Changing a nanobody against a bacterial acetyltransferase

The nanobody covered a surface made of one helix and several neighboring loops on UDP-N-acetylbacillosamine N-acetyltransferase from Verrucomicrobiales. Greasy side chains lay among charged ones across this patch. All structures and outcomes described here were computed, and none was measured in an experiment.

Target sequence: MKTVLIGAGGHGRVLMEALLPVRFDAILDSHPGLEKVFGVPVIGGDDKLAQLAGLGFTHFVIGVGSARCCTLRARLFREALAAGLQPLTITHATAWTSPSSEIAAGCQFLPRAVVHTRARLEANVLVNTAAVVEHDCHIGAHSHIATGALICGNVMIGESCHIGAGAVIRQGLRLGSGCLVAAGAVVVKDVEDGQTVLGVPARPQND

Starting nanobody: QVQLVESGGGLVQPGRSLRLSCAASGYTFSYREMAWYRQAPGKQRELVASITSDGSTFYADSVKGRFTISRDNGKNTVYLQMNSLKPEDTAVYYCNVFHYNYWGQGTQVTVSS

In silico complex, binder last:
Amino acid sequence: MKTVLIGAGGHGRVLMEALLPVRFDAILDSHPGLEKVFGVPVIGGDDKLAQLAGLGFTHFVIGVGSARCCTLRARLFREALAAGLQPLTITHATAWTSPSSEIAAGCQFLPRAVVHTRARLEANVLVNTAAVVEHDCHIGAHSHIATGALICGNVMIGESCHIGAGAVIRQGLRLGSGCLVAAGAVVVKDVEDGQTVLGVPARPQND
Amino acid sequence: QVQLVESGGGLVQPGRSLRLSCAASGYTFSYREMAWYRQAPGKQRELVASITSDGSTFYADSVKGRFTISRDNGKNTVYLQMNSLKPEDTAVYYCNVFHYNYWGQGTQVTVSS
């Protein structure tokens, strides 16, 4: 099994350290001048994805997080799948996922992440350091539950959402796809597709 | 538990069209990204096309402009319209819920003279 890490910025480096003794065989990263990270060679940018199966690669890990949107995470995930690679699900030793949860391919659970009873996480979901996804939540593909975010019970979050660090989503809410919840926001009402919300209580941003 | 049944494959001549169907059961279809994959002999399975719950689509470069993915949430069905078929499209085609590792039997598509 040969595994490529796609992106070696901050998130990618966190994954490399968090997953020891799991080793990556190569990195794809477009940053100029980057030749190695933690002893693992950088072999080119994203344009190399299509060639990797021919070089014996079978698996990939997305090393890109998000700050405001998850479009890049989603694009790279689909492109790697189209190249015939399979995603790895990554679970840090201190993270916990309930036995009754349903976890799709390529999710990432960083230190002290918690996923509770009957939660359903779609492909490529990132549950970052110390984030909590409570019981019966449904998290759409490619979404990022950022550091320390608290998703209360029975919440539905659409695809490609960024739930900012330290944000709180009240029980029973529905957030659409492509949403941005700012860091520290306390969401107490449903959020429509594509909306940005911020503050306590969170309100739509109209910029 | 998800159950996926692919159909619509067959033997066709180059340049012709086929429409694949995938009936899904055992989960909430309307909130899930659905995808078509294919696997040719001796190759790894690869994503061909996907469609999100709100209808946004992705296509592998090898099929852009020729294949169209669509879904009917009322029938819990996803489709792949394959036009201008080439011998290189010969494979077993699988539908999948994008986030599951379940794989059905697939449907064989053979494009040859």
């Amino acid at each position: 099994m040969k595994t490529v890490l796609i992106g070696a910025g901050g998130h990618g480096r966190v994954l490399m350290e968090a997953l020891l003794p799991v080793r990556f065989d190569a990195i794809l990263d477009s940053h100029p001048g980057l030749e190695k990270v933690f002893g693992v060679p950088v072999i080119g940018g994203d344009d190399k994805l299509a060639q990797l199966a021919g070089l014996g690669f079978t698996h990939f890990v997305i090393g890109v997080g998000s700050a405001r949107c998850c479009t890049l995470r989603a694009r790279l995930f689909r492109e790697a799948l189209a190249a015939g690679l399979q995603p790895l699900t990554i679970t840090h030793a201190t993270a916990w996922t309930s036995p009754s949860s349903e976890i799709a391919a390529g999710c990432q659970f960083l230190p002290r992440a918690v996923v509770h009873t009957r939660a359903r996480l779609e492909a490529n979901v990132l549950v970052n350091t110390a984030a909590v996804v409570e019981h019966d939540c449904h998290i759409g593909a490619h979404s990022h539950i950022a550091t320390g975010a608290l998703i209360c019970g029975n919440v539905m979050i659409g695809e490609s959402c960024h739930i900012g660090a330290g944000a709180v989503i009240r029980q029973g809410l529905r957030l659409g796809s492509g949403c941005l919840v700012a860091a520290g926001a306390v969401v107490v009402k449903d959020v429509e597709d594509g909306q940005t919300v911020l503050g306590v209580p969170a309100r739509p941003q109209n910029d | 538990q998800v159950q996926l049944v692919e159909s619509g494959g067959g033997l066709v001549q180059p340049g012709r069209s086929l429409r694949l169907s995938c009936a899904a059961s055992g989960y909430t279809f309307s909130y899930r990204e659905m995808a078509w994959y294919r696997q040719a002999p001796g190759k790894q399975r690869e994503l061909v096309a996907s469609i999100t719950s709100d209808g946004s689509t992705f296509y592998a470069d090898s099929v852009k402009g020729r294949f169209t993915i669509s879904r009917d949430n009322g029938k819990n069905t996803v489709y792949l319209q394959m036009n201008s078929l080439k011998p290189e499209d010969t494979a077993v085609y699988y539908c999948n819920v994008f986030h599951y590792n379940y794989w059905g039997q697939g449907t064989q598509v053979t494009v040859s003279s």

Numbering runs sequentially along each chain, without an antibody scheme. At the start, the nanobody's Leu47 and Phe58 rested on the target helix, its Phe98 lay against target Phe77 and Leu81, and its Arg32 and Glu33 formed salt bridges with target Glu122 and Arg78, respectively. Each mutant was compared with the parent, meaning the best design so far. Changed positions always belong to the nanobody.

The first mutant, threonine 52 to lysine with histidine 99 to phenylalanine, was strongly disfavored by the calculation. In CDR2, Thr52 had lain against target Glu159, while His99 in CDR3 had touched target Ala104 and hydrogen-bonded to Glu122. A phenyl ring cannot make that bond, but no reliable complex emerged to show which change did the harm.

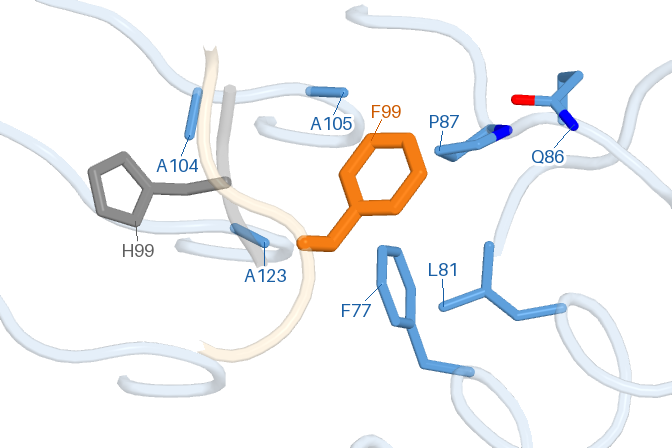
Histidine 99 to phenylalanine, with the old side chain gray, the new one orange and target residues, including Ala104 and Ala105, blue. Dashes in these pictures mark polar contacts in a single prediction; some don't hold up in repeat predictions, and the text doesn't count them.

With tyrosine 31 to arginine, phenylalanine 58 to isoleucine and histidine 99 to tyrosine, computed binding went far down. Tyr31 in CDR1 had only grazed the target, but Phe58 had covered target Arg78, Glu79 and Ala82. Isoleucine may have covered this stretch of helix less well, though the mutant's placement was uncertain.

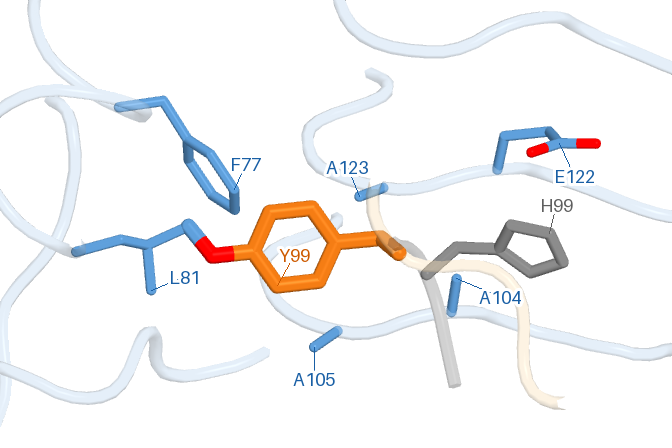
Histidine 99 to tyrosine beside target Ala104, Ala105 and Glu122.

Combining tyrosine 31 to histidine, serine 53 to methionine and phenylalanine 58 to tryptophan gave a mutant much less likely to bind, by the model. Ser53 had merely brushed target Glu159. The extra bulk there or at position 58 might have crowded the interface, but there was no dependable structure to check.

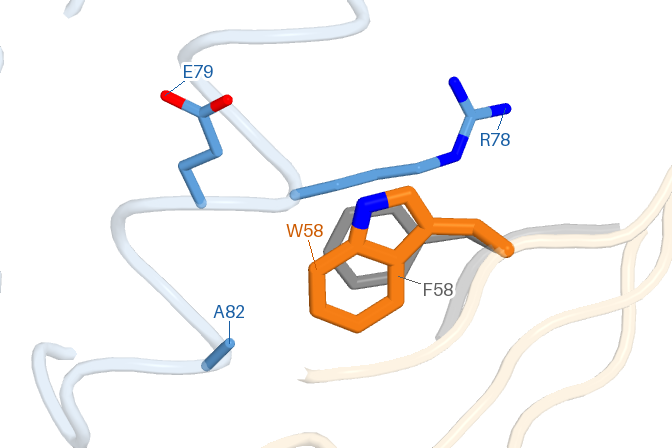
Phenylalanine 58 to tryptophan, overlaid on the parent's pose, with target Arg78, Glu79 and Ala82.

Serine 53 to alanine with phenylalanine 98 to methionine was predicted to bind more weakly. Phe98 had nestled among target Phe77, Leu81, Ala123 and His142, whereas Met98 lay against Arg78 instead. Ala53 made no lasting contact, and the nanobody's His99 left target Ala104. The flexible methionine seemed to have slipped out of the hydrophobic patch.

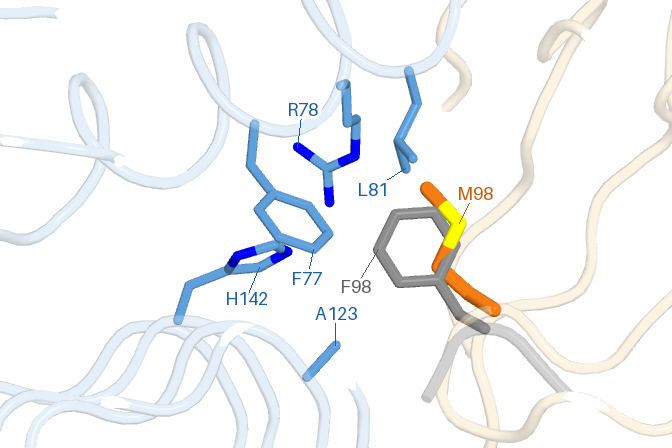
Phenylalanine 98 to methionine among target Phe77, Arg78 and Leu81.

A mutant carrying tyrosine 31 to aspartate, threonine 52 to lysine and histidine 99 to tyrosine was far inferior by the score. Lysine might have been expected to pair with target Glu159, but the model found no convincing arrangement. Any such benefit may have been outweighed by the other changes.

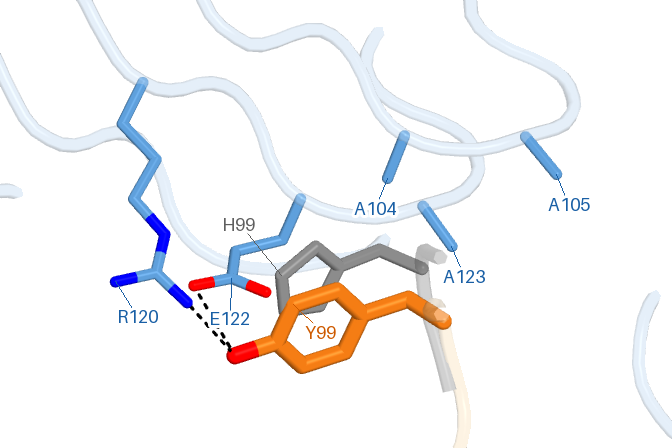
Histidine 99 to tyrosine near target Ala104, Arg120 and Glu122.

Computed binding fell sharply with arginine 32 to isoleucine, glutamate 33 to glutamine and serine 53 to threonine. The two CDR1 changes removed the charges that had paired with target Glu122 and Arg78. Losing both salt bridges was a plausible cause, although the new contacts could not be established.

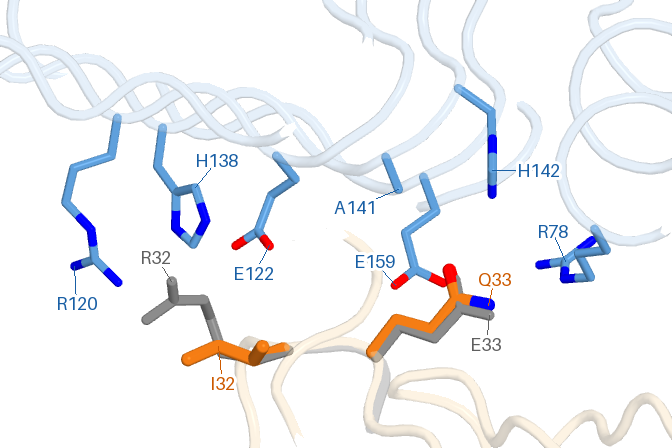
Glutamate 33 to glutamine and arginine 32 to isoleucine, overlaid on the parent's pose, with target Arg78 and Glu122.

Tyrosine 31 to arginine, phenylalanine 58 to valine and asparagine 101 to threonine together were heavily disfavored by the calculation. Asn101 had held no stable contact, so suspicion fell more on the other two changes, especially the loss of the ring on the target helix. The complex was too uncertain to confirm this.

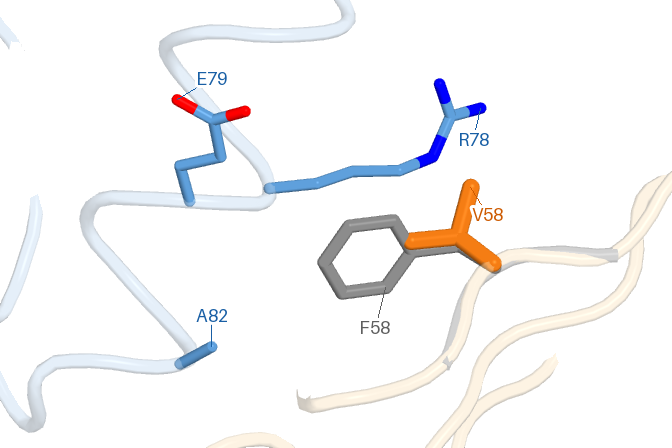
Phenylalanine 58 to valine, overlaid on the parent's pose, against target Arg78, Glu79 and Ala82.

The pairing of threonine 52 to tyrosine with histidine 99 to methionine was predicted to bind far more weakly. It introduced a large ring where threonine had met target Glu159 and gave up the histidine's bond to target Glu122. Without a trustworthy pose, the two effects could not be assessed.

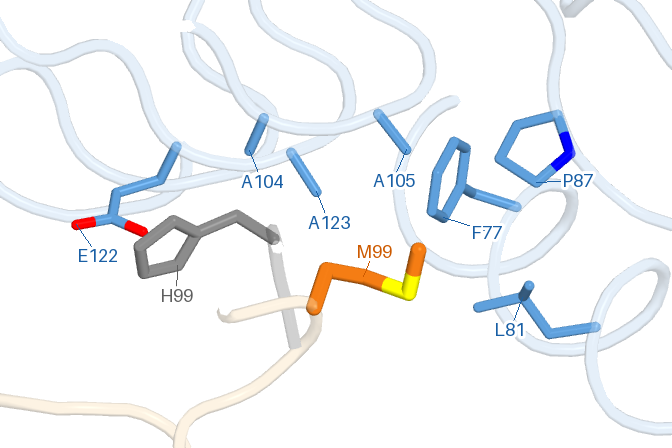
Histidine 99 to methionine near target Leu81, Ala104 and Glu122.

Arginine 32 to lysine, serine 53 to glycine and asparagine 101 to leucine made the nanobody less likely to bind, by the model. Lysine preserved the positive charge that had faced target Glu122, and the other two positions had contributed little contact. The old contacts did not explain the decline, and the new ones were unresolved.

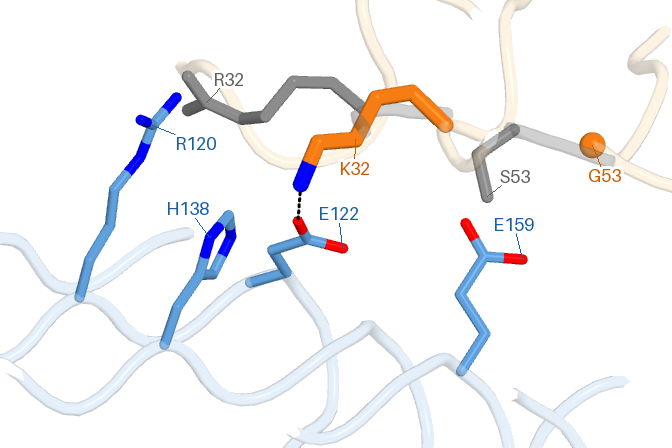
Arginine 32 to lysine and serine 53 to glycine, with target Arg120, Glu122 and Glu159.

Next came tyrosine 31 to arginine, phenylalanine 58 to isoleucine and histidine 99 to phenylalanine, a set far inferior by the score. As with the earlier version bearing Tyr99, the ring on the target helix and the histidine were both gone, and no credible complex appeared.

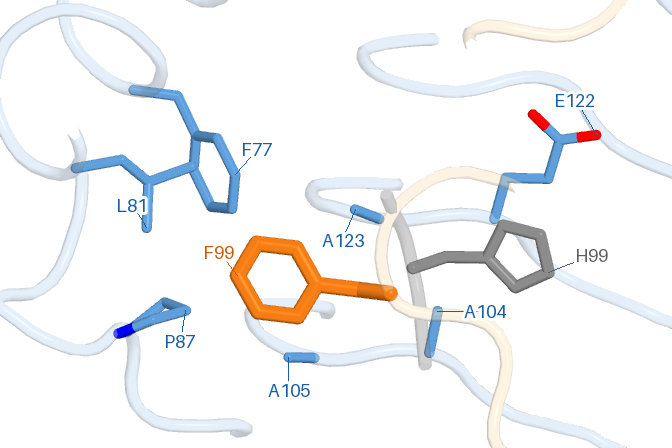
Histidine 99 to phenylalanine among target Phe77, Ala104 and Glu122.

For glutamate 33 to aspartate, phenylalanine 58 to isoleucine and histidine 99 to valine, computed binding dropped steeply. Aspartate kept the charge but was one carbon shorter, perhaps too short to reach target Arg78. With two other contacts altered and no firm pose, that remained a guess.

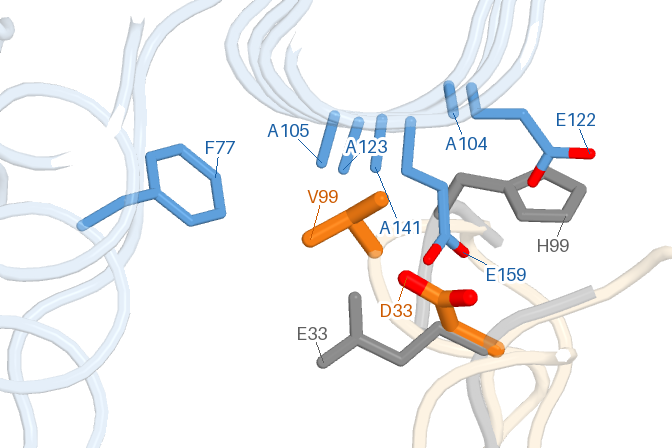
Histidine 99 to valine and glutamate 33 to aspartate, overlaid on the parent's pose, with target Ala104, Glu122 and Glu159.

The mutant with arginine 32 to lysine, aspartate 54 to serine and phenylalanine 98 to leucine was predicted to bind much more tightly. Lys32 kept the salt bridge to target Glu122. Asp54 had sat near two target acids, Glu159 and Asp193, so neutral serine probably eased a repulsion. Leu98 gave up target Ala123 and His142 but, unlike methionine, held on to Phe77 and Leu81, while the nanobody's His99 gained contact with target Ala105. All three changes were carried forward in the new parent.

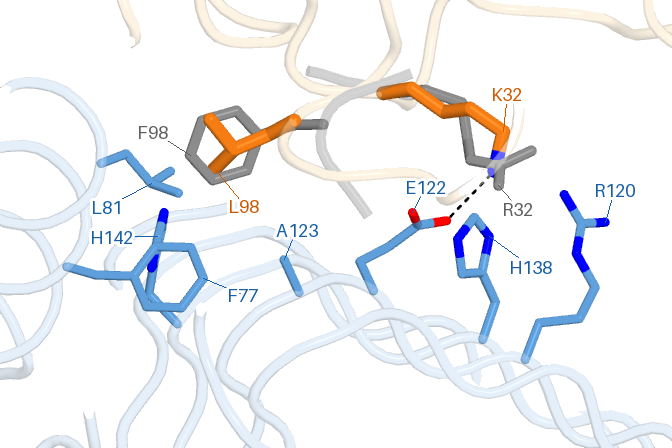
Phenylalanine 98 to leucine and arginine 32 to lysine, with target Phe77, Leu81 and Glu122.

On this parent, serine 50 to tyrosine, serine 53 to proline and histidine 99 to phenylalanine were strongly disfavored by the calculation. Ser53 had by now formed a hydrogen bond to target Glu159, which proline could not supply. Ser50 had skimmed target Arg78, and His99 had settled against target Leu81, Gln86, Pro87 and Ala105. Larger rings may not have fitted, though the model could not place the mutant with confidence.

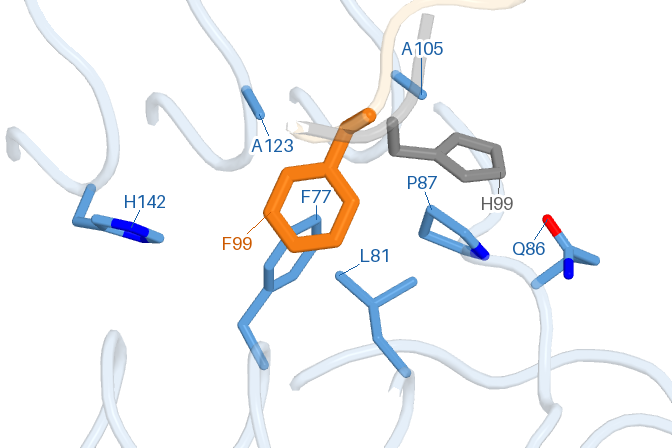
Histidine 99 to phenylalanine, overlaid on the parent's pose, with target Leu81, Gln86, Pro87 and Ala105.

Two reversions, lysine 32 to arginine and leucine 98 to phenylalanine, sent computed binding far down. Arg32 still paired with target Glu122, and Phe98 added target Ala123 to its contacts, but the nanobody's His99 lost target Ala105. The larger ring may have shifted CDR3. Because Ser54 remained, this mutant showed that serine alone could not sustain the parent's advantage; Lys32, Leu98 or both mattered.

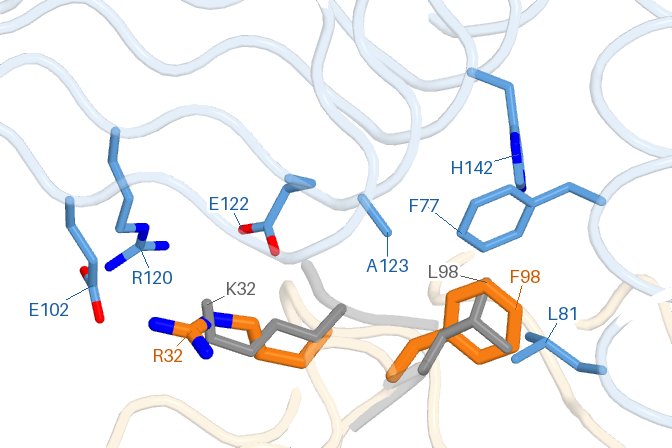
Leucine 98 to phenylalanine and lysine 32 to arginine, with target Phe77, Glu122 and Ala123.

With tyrosine 31 to aspartate, leucine 98 to phenylalanine and histidine 99 to aspartate, the nanobody was much less likely to bind, by the model. In the parent, Tyr31 had leaned on target His138 and Met156, and His99 had occupied largely nonpolar surroundings. Aspartate is costly to bury and probably suited neither place, but no reliable structure was obtained.

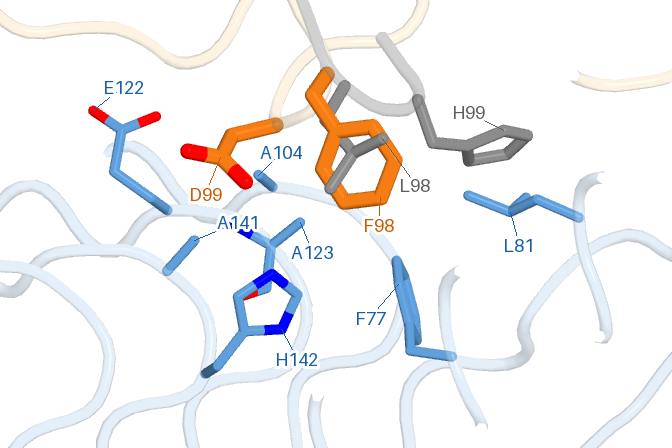
Histidine 99 to aspartate and leucine 98 to phenylalanine, overlaid on the parent's pose, with target Phe77, Leu81 and Glu122.

Histidine 99 to glycine with tyrosine 100 to arginine was far superior by the score. Gly99 traded the histidine's side-chain contacts for a hydrogen bond between its backbone and that of target Ala105. Where Tyr100 had made no persistent contact, Arg100 lay on target Ala104, hydrogen-bonded to the Leu121 backbone and formed a salt bridge with Glu122. The nanobody's Leu98 shifted from target Leu81 to Ala123. Glycine may have let the loop approach closely enough for arginine to reach, although neither change was tested alone. Both were kept.

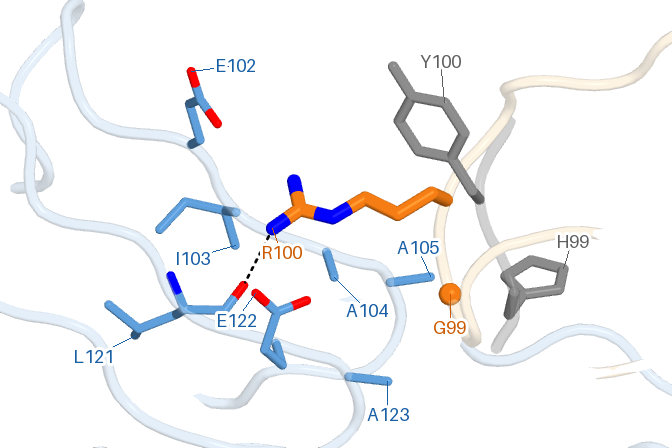
Histidine 99 to glycine and tyrosine 100 to arginine, with target Ala104, Ala105, Leu121 and Glu122.

That mutant was the best design overall. It differed from the start by Lys32, Ser54, Leu98, Gly99 and Arg100, had a confidently modelled interface and was predicted to bind much more tightly.

Final nanobody: QVQLVESGGGLVQPGRSLRLSCAASGYTFSYKEMAWYRQAPGKQRELVASITSSGSTFYADSVKGRFTISRDNGKNTVYLQMNSLKPEDTAVYYCNVLGRNYWGQGTQVTVSS

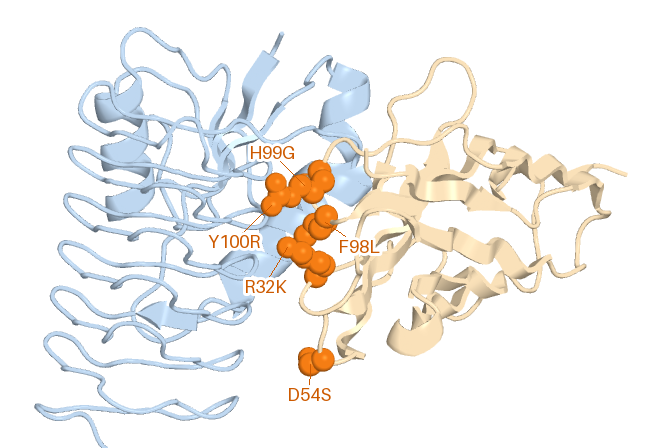
The final complex, with the target pale blue, the nanobody pale orange and the side chains that differ from the start as orange spheres.

The predictions favored a binder that covered the target helix with hydrophobic side chains: Leu47 on target Arg78, Leu81 and Ala82, Phe58 on Arg78, Glu79 and Ala82, and a compact Leu98 on Phe77 and Ala123. Around these they favored complementary charges, with the nanobody's Lys32 and Arg100 both meeting target Glu122 and its Glu33 meeting target Arg78. Small residues suited the rest, with serines at 53 and 54 near target Glu159 and glycine at 99 against the Ala105 backbone.

The calculations argued against removing the CDR1 charges, replacing Phe58, placing an acid at 54, or putting methionine at 98 or phenylalanine, tyrosine, methionine, valine or aspartate at 99. Since every mutant combined changes, these preferences applied more firmly to the combinations than to any single residue.